Engineer: A loop phenylalanine stands out beside the hydrophobic strands of this site on lymphocyte antigen 86. The target sequence is: MKGFTAALFLGTLIFPSCSGGSGGRAWPTHTVCSDSGLEVLYQSCDPLQDFGFSIEKCSKQLKSNINIRFGIILREDIKELFLDLALMSQGSSVLNFSYPICEVALPKFSFCGRRKGEQIYYAGPVNNPEFTIPQGKYQVLLELYTEKRSTVACANATIMCS

The starting design, a helical minibinder of 81 residues, is: GSFDYEKYKPYFSPEEFEEYKEMNRLAEEAMKLENGAEKFAVLLLAPLFSRFKPFEFEDSDGGLEFLKLIISQIRKALKNQ

Predicted complex (target, then binder):
């Protein structure tokens, strides 16, 4: 459901807060990091599901192999699964990457082939090098979806490094 | 720290291994960029690449196309500095 643009034009009349009314509110924005000089926020862009995500230690000087944690519940079986990943900086797309991460009969990851109602959960390191996040504002969009274009997970993240 | 490419040779066809070496060479070059946004883009791909290595060897057609896709993104980052 990507009525965000239409909702933004109409949304000036629709509820901007969490008070108990009806409306087309987006999922809450979650804070992952709020250290001095680094702020990382995310929001689910999946119309049917929010999700949890955390990073063990937040720092502008990103250490190698940082630990993360996330989890989602599957609303359908995973036969084929596709990843779209984008990075935007200053209104320009810097990365736009698409890849099929689950294919029929090819067990690339342990979660490929999981069924409706099961969980995809990860807690552990990401294989990253050391990196100092440059000053600036970045937006990361990540979507996992099936061959039927059904969203499995969708995240819109904002990284602000000062 | 030089990266030992030969450790991974058995997991690739000969053509894939040459692209794997080139990908890593270009990634090392990209880590020297002054443009932080392009460097960040390459870093976002690193977990995917490392995560796919052992499992992608069973999907050789997918492995070569994946390597070429990553290389194209790194070359874009190097060109746009």
């Amino acid at each position: 459901m990507k009525g965000f643009t239409a909702a933004l034009f109409l949304g000036t009349l629709i509820f901007p807060s969490c008070s108990g009314g009806s409306g087309g509110r987006a999922w809450p924005t979650h804070t992952v990091c709020s250290d001095s000089g680094l702020e990382v926020l995310y929001q689910s862009c999946d119309p049917l599901q929010d999700f949890g995500f955390s990073i063990e230690k937040c720092s502008k000087q990103l250490k190698s192999n940082i630990n993360i944690r996330f989890g989602i519940i599957l609303r359908e079986d995973i036969k084929e699964l596709f990843l779209d990943l984008a990075l935007m900086s200053q209104g320009s797309s810097v990365l736009n990457f698409s890849y099929p991460i689950c294919e029929v009969a090819l067990p690339k990851f342990s979660f490929c082939g999981r069924r409706k109602g099961e969980q995809i959960y990860y807690a552990g390191p990401v294989n990253n090098p050391e990196f100092t996040i440059p000053q600036g504002k970045y937006q990361v969009l990540l979507e996992l979806y099936t061959e039927k274009r059904s969203t499995v997970a969708c995240a819109n993240a904002t990284i602000m490094c000062s | 720290g030089s990266f030992d490419y030969e450790k991974y040779k058995p997991y690739f066809s000969p053509e894939e291994f040459e692209e794997y070496k080139e990908m890593n060479r270009l990634a090392e070059e990209a880590m020297k960029l002054e443009n932080g946004a392009e460097k960040f883009a390459v870093l976002l791909l690193a977990p995917l690449f490392s995560r796919f290595k052992p499992f992608e060897f069973e999907d050789s057609d997918g492995g070569l196309e994946f390597l070429k896709l990553i290389i194209s993104q790194i070359r874009k980052a190097l060109k746009n500095q």

Analyst: All structures and binding effects here are computed predictions, with nothing measured.

Engineer: Does F66W+Q73Y, in the binder's helix 4, favour or disfavour binding?

Analyst: It is predicted to disfavour binding. F66 originally rests against target Y99 and Q73 against target L95, but the variant has no reliable pose. Neither substitution can be blamed from this pair alone.

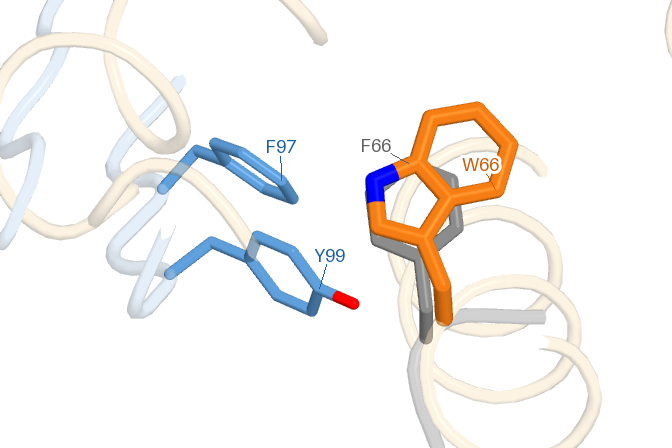
F66W near target F97 and Y99, with the old side chain gray, the new one orange and target residues blue. Here and below, any dashes link polar atoms that lie close in one sampled model; the text counts only contacts that most of the models share.

Engineer: Does S50N, in helix 3, do anything at all?

Analyst: Not really, it's neutral in the prediction. Serine packs against target N127, whereas asparagine only grazes it. The pose shifts and binder D59 leaves target L106. We keep serine.

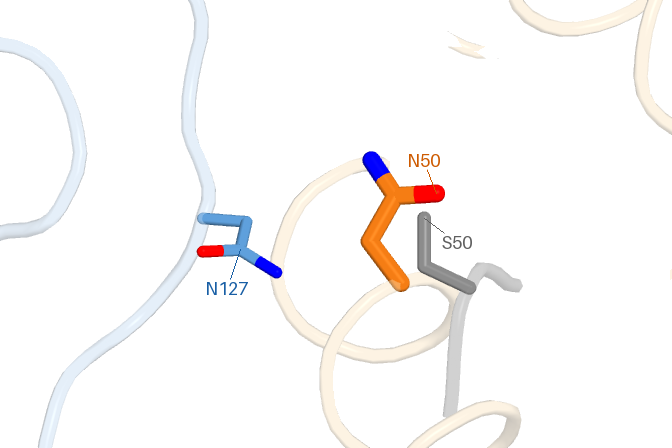
S50N beside target N127.

Engineer: What consequence does L45W have, in the same helix?

Analyst: Predicted binding becomes weaker. Leucine lies against target strand residues L95 and F97. Tryptophan gives no dependable placement, perhaps because its rings need more room.

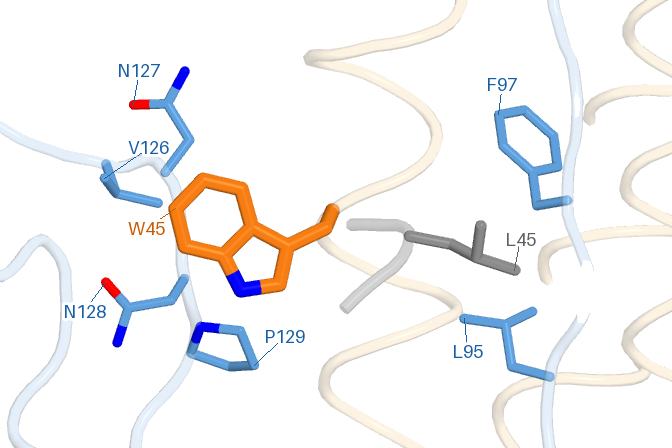
L45W with target L95, F97 and V126 to P129.

Engineer: Is F66W alone favourable or unfavourable?

Analyst: Unfavourable, as modelled. Replacing the phenylalanine against target Y99 is enough to make the pose uncertain, suggesting that the larger indole fits poorly.

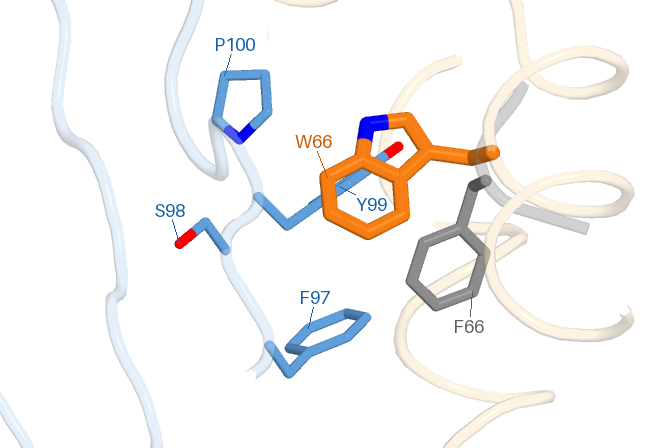
F66W with target F97 to P100.

Engineer: Does R51K, in helix 3, affect binding?

Analyst: Yes, it weakens predicted binding. Arginine only brushes target Y122 and N127, yet lysine leaves the pose unsettled despite keeping the charge. Those light contacts don't explain the result.

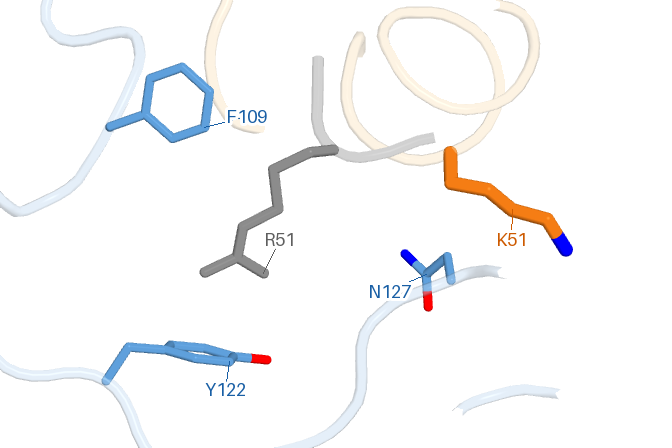
R51K near target F109, Y122 and N127.

Engineer: What follows from A41L+S50M, both in helix 3?

Analyst: Binding is expected to weaken. A41 sits against target L95 and S50 against target N127, and the variant cannot be placed reliably. Either larger side chain might crowd the interface.

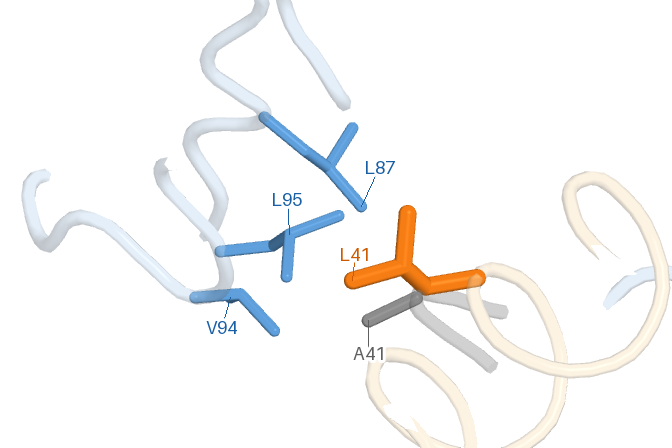
A41L near target L87, V94 and L95.

Engineer: Does L45F favour or disfavour binding?

Analyst: It disfavours binding in the prediction. Like tryptophan, phenylalanine gives no trustworthy pose. The space beside target L95 and F97 seems to suit a branched aliphatic chain better than a ring.

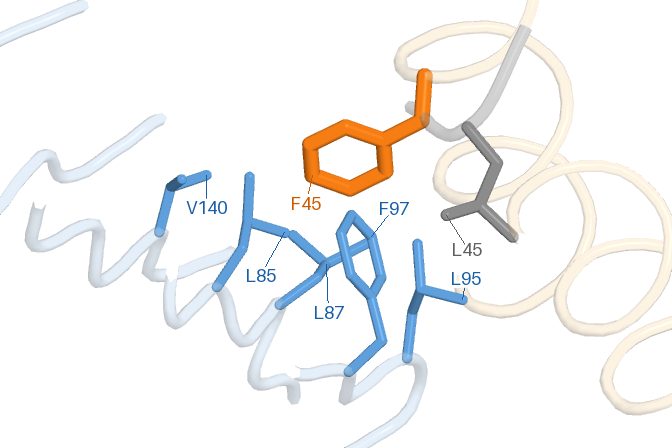
L45F among target L85, L87, L95, F97 and V140.

Engineer: Does F40I+Q73A, spanning helices 3 and 4, change anything?

Analyst: Yes, it weakens computed binding. F40 nestles among target L87, F131, Y138 and I159, while Q73 meets target L95. Both side chains shrink and the pose becomes uncertain, so either could be responsible.

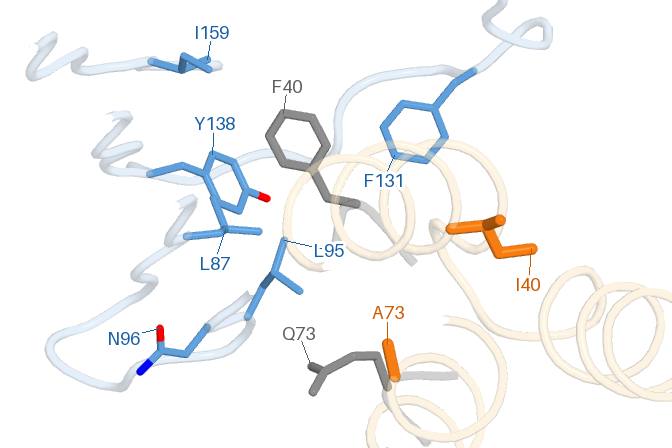
F40I+Q73A with target L87, L95, F131, Y138 and I159.

Engineer: What does F40I do by itself?

Analyst: Predicted binding becomes weaker, again without a settled pose. Isoleucine is hydrophobic, but probably cannot span that pocket as the ring does. The start remains the best design so far.

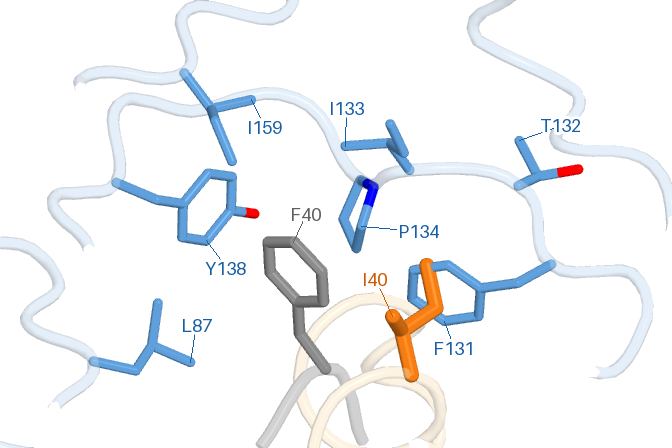
F40I among target L87, F131, Y138 and I159.

Engineer: Does L69F, in helix 4, help or hinder?

Analyst: It helps predicted binding and is carried forward. Both side chains contact target F97 and Y99, but a ring may fit that aromatic pair better. Elsewhere, binder Y8 gains a hydrogen bond to target N127, binder E65 a salt bridge to target K108, and binder F40 contact with target P134. Binder L43 and I70 lose target P129 and F97, respectively.

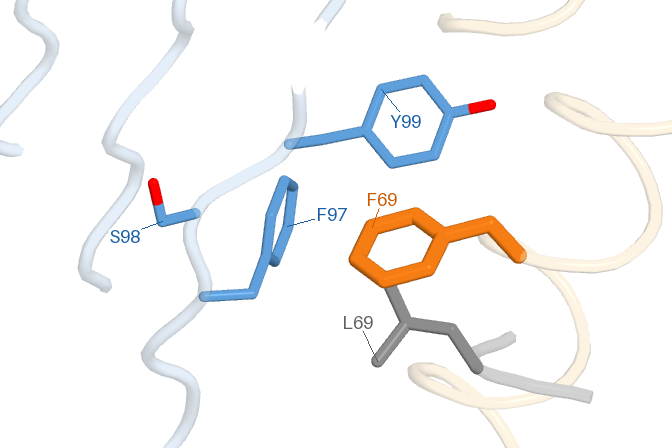
L69F beside target F97, S98 and Y99.

Engineer: On that background, does A37P+P47Q in helix 3 do anything?

Analyst: Yes, it strengthens modelled binding, and both are kept. P37 retains alanine's contact with target V94 and adds target S89. Q47 packs against target N128, where proline only skimmed target N127. The pose shifts, and binder L44 loses target V140. Proline generally suits a helix's beginning better than its middle, though neither substitution is isolated here.

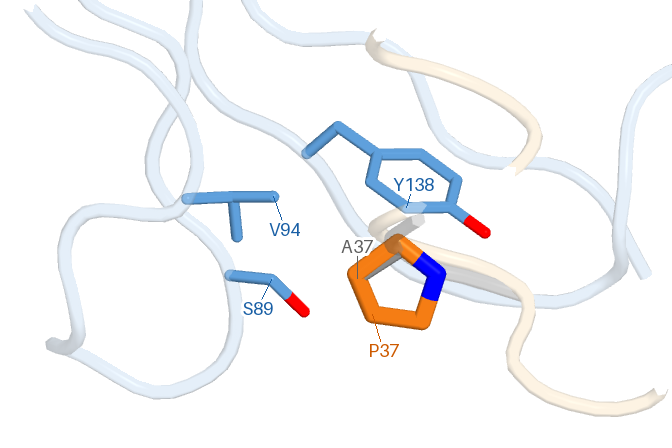
A37P near target S89, V94 and Y138.

Engineer: What consequence does F3Y have, in the binder's opening loop?

Analyst: Essentially none for predicted binding, so F3 stays. Phenylalanine touches target P129, while tyrosine finds no consistent partner, suggesting that this contact matters little.

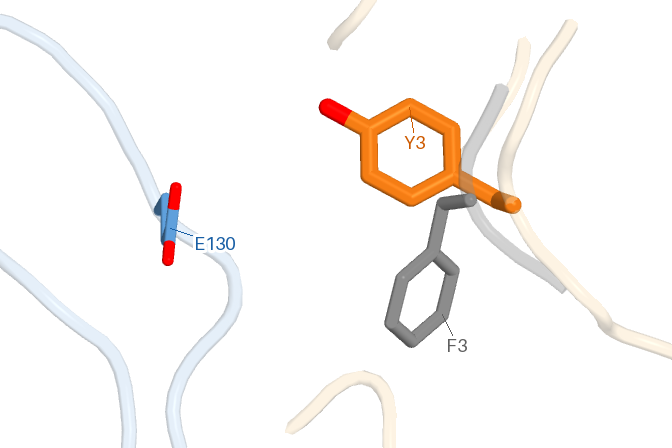
F3Y near target E130.

Engineer: Does F57A, in the loop after helix 3, favour or disfavour binding?

Analyst: It favours binding in the prediction and joins the best design so far. Alanine keeps the contact with target F109 and adds a backbone-to-backbone hydrogen bond with target K108. Binder L48, F52 and F55 gain packing against target L83, I101 and F109, respectively. Removing the ring may let the loop settle closer.

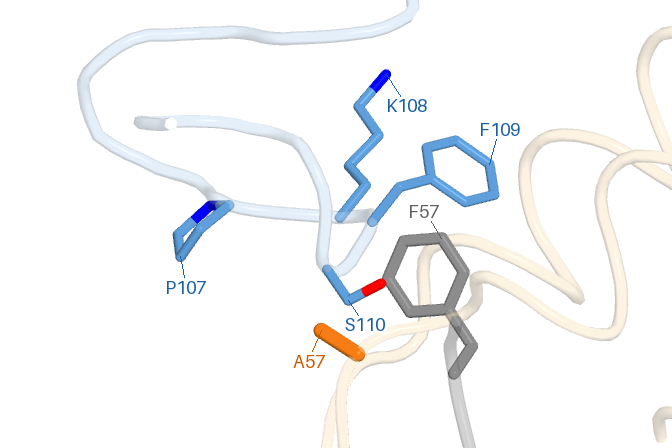
F57A beside target P107 to S110.

Engineer: With A57 in place, does F3Y do anything?

Analyst: Not really, it's computed as neutral, and F3 stays. Tyrosine preserves packing against target N128 and P129 and hydrogen-bonds to the former's backbone. Binder M31, S50 and E56 also gain contacts. The additions bring no clear benefit, perhaps because the hydroxyl could bond to water just as well.

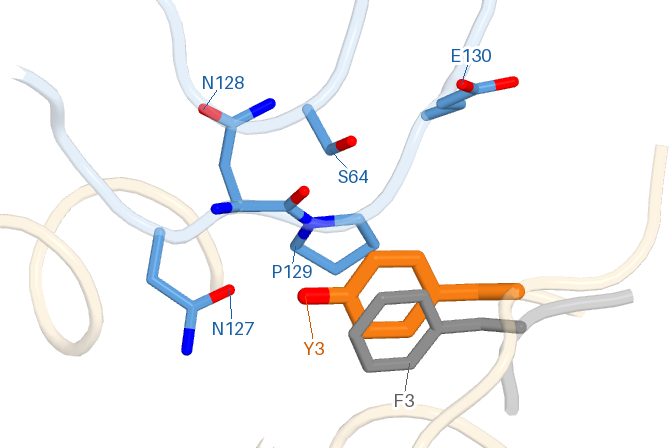
F3Y with target S64 and N127 to E130.

Engineer: What is the effect of R51I+A77L, in helices 3 and 4?

Analyst: Predicted binding becomes stronger, and both are retained. Arginine by now lies against target F70 and Y122; isoleucine meets target I68 and F70, a greasy patch that plausibly prefers an uncharged partner. L77 grazes target V94, where alanine had no lasting contact. Binder L44, F55 and E56 gain target L85, I120 and F109, respectively, while binder Q47 loses target F131. The credit cannot be divided between the substitutions.

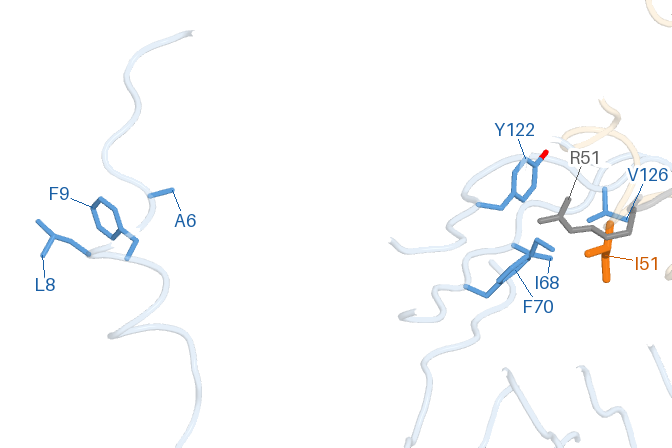
R51I near target I68, F70, Y122 and V126.

Engineer: Does F40Y favour or disfavour binding?

Analyst: It does neither, as modelled, so F40 stays. Both rings contact target L87, I133, P134, Y138 and I159, although binder A41 loses target L95. The hydroxyl appears merely tolerated.

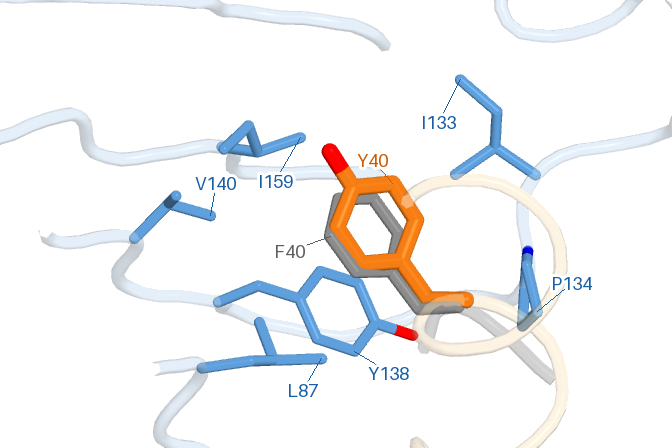
F40Y among target L87, I133, P134, Y138 and I159.

Engineer: Which design is best overall?

Analyst: The one carrying A37P+P47Q+R51I+F57A+L69F+A77L, which is predicted to bind far better than the start, with a confidently modelled interface. Its sequence is: GSFDYEKYKPYFSPEEFEEYKEMNRLAEEAMKLENGPEKFAVLLLAQLFSIFKPFEAEDSDGGLEFLKFIISQIRKLLKNQ

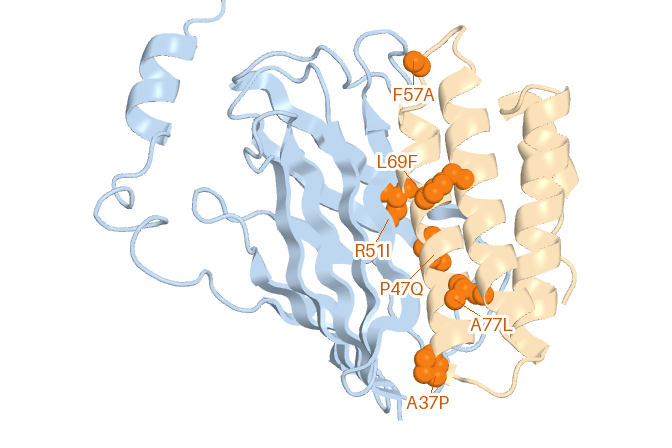
The final complex, with the target pale blue, the binder pale orange and side chains that differ from the start as orange spheres.

Engineer: What does this target want from a binder?

Analyst: The predictions favour a hydrophobic face with carefully sized side chains. On binder helix 3, that means phenylalanine or tyrosine at 40 for the pocket around target L87 and Y138, and leucines at 44, 45 and 48 against the strands. On helix 4, phenylalanines at 66 and 69 cover the region of target F97 and Y99.

Around the target's loop phenylalanine, F109, they favour binder F52 and F55 with a small residue at 57, alongside backbone hydrogen bonds to target K108 and S110. Binder Y8 and Q47 supply polar partners for target N127 and N128. Binder P37 with Q47, and I51 with L77, are supported only as pairs.

In the starting binder, the predictions argue against aromatic rings at 45, tryptophan at 66, isoleucine at 40, lysine at 51 and the pair A41L+S50M. Shape appears to matter more than added bulk.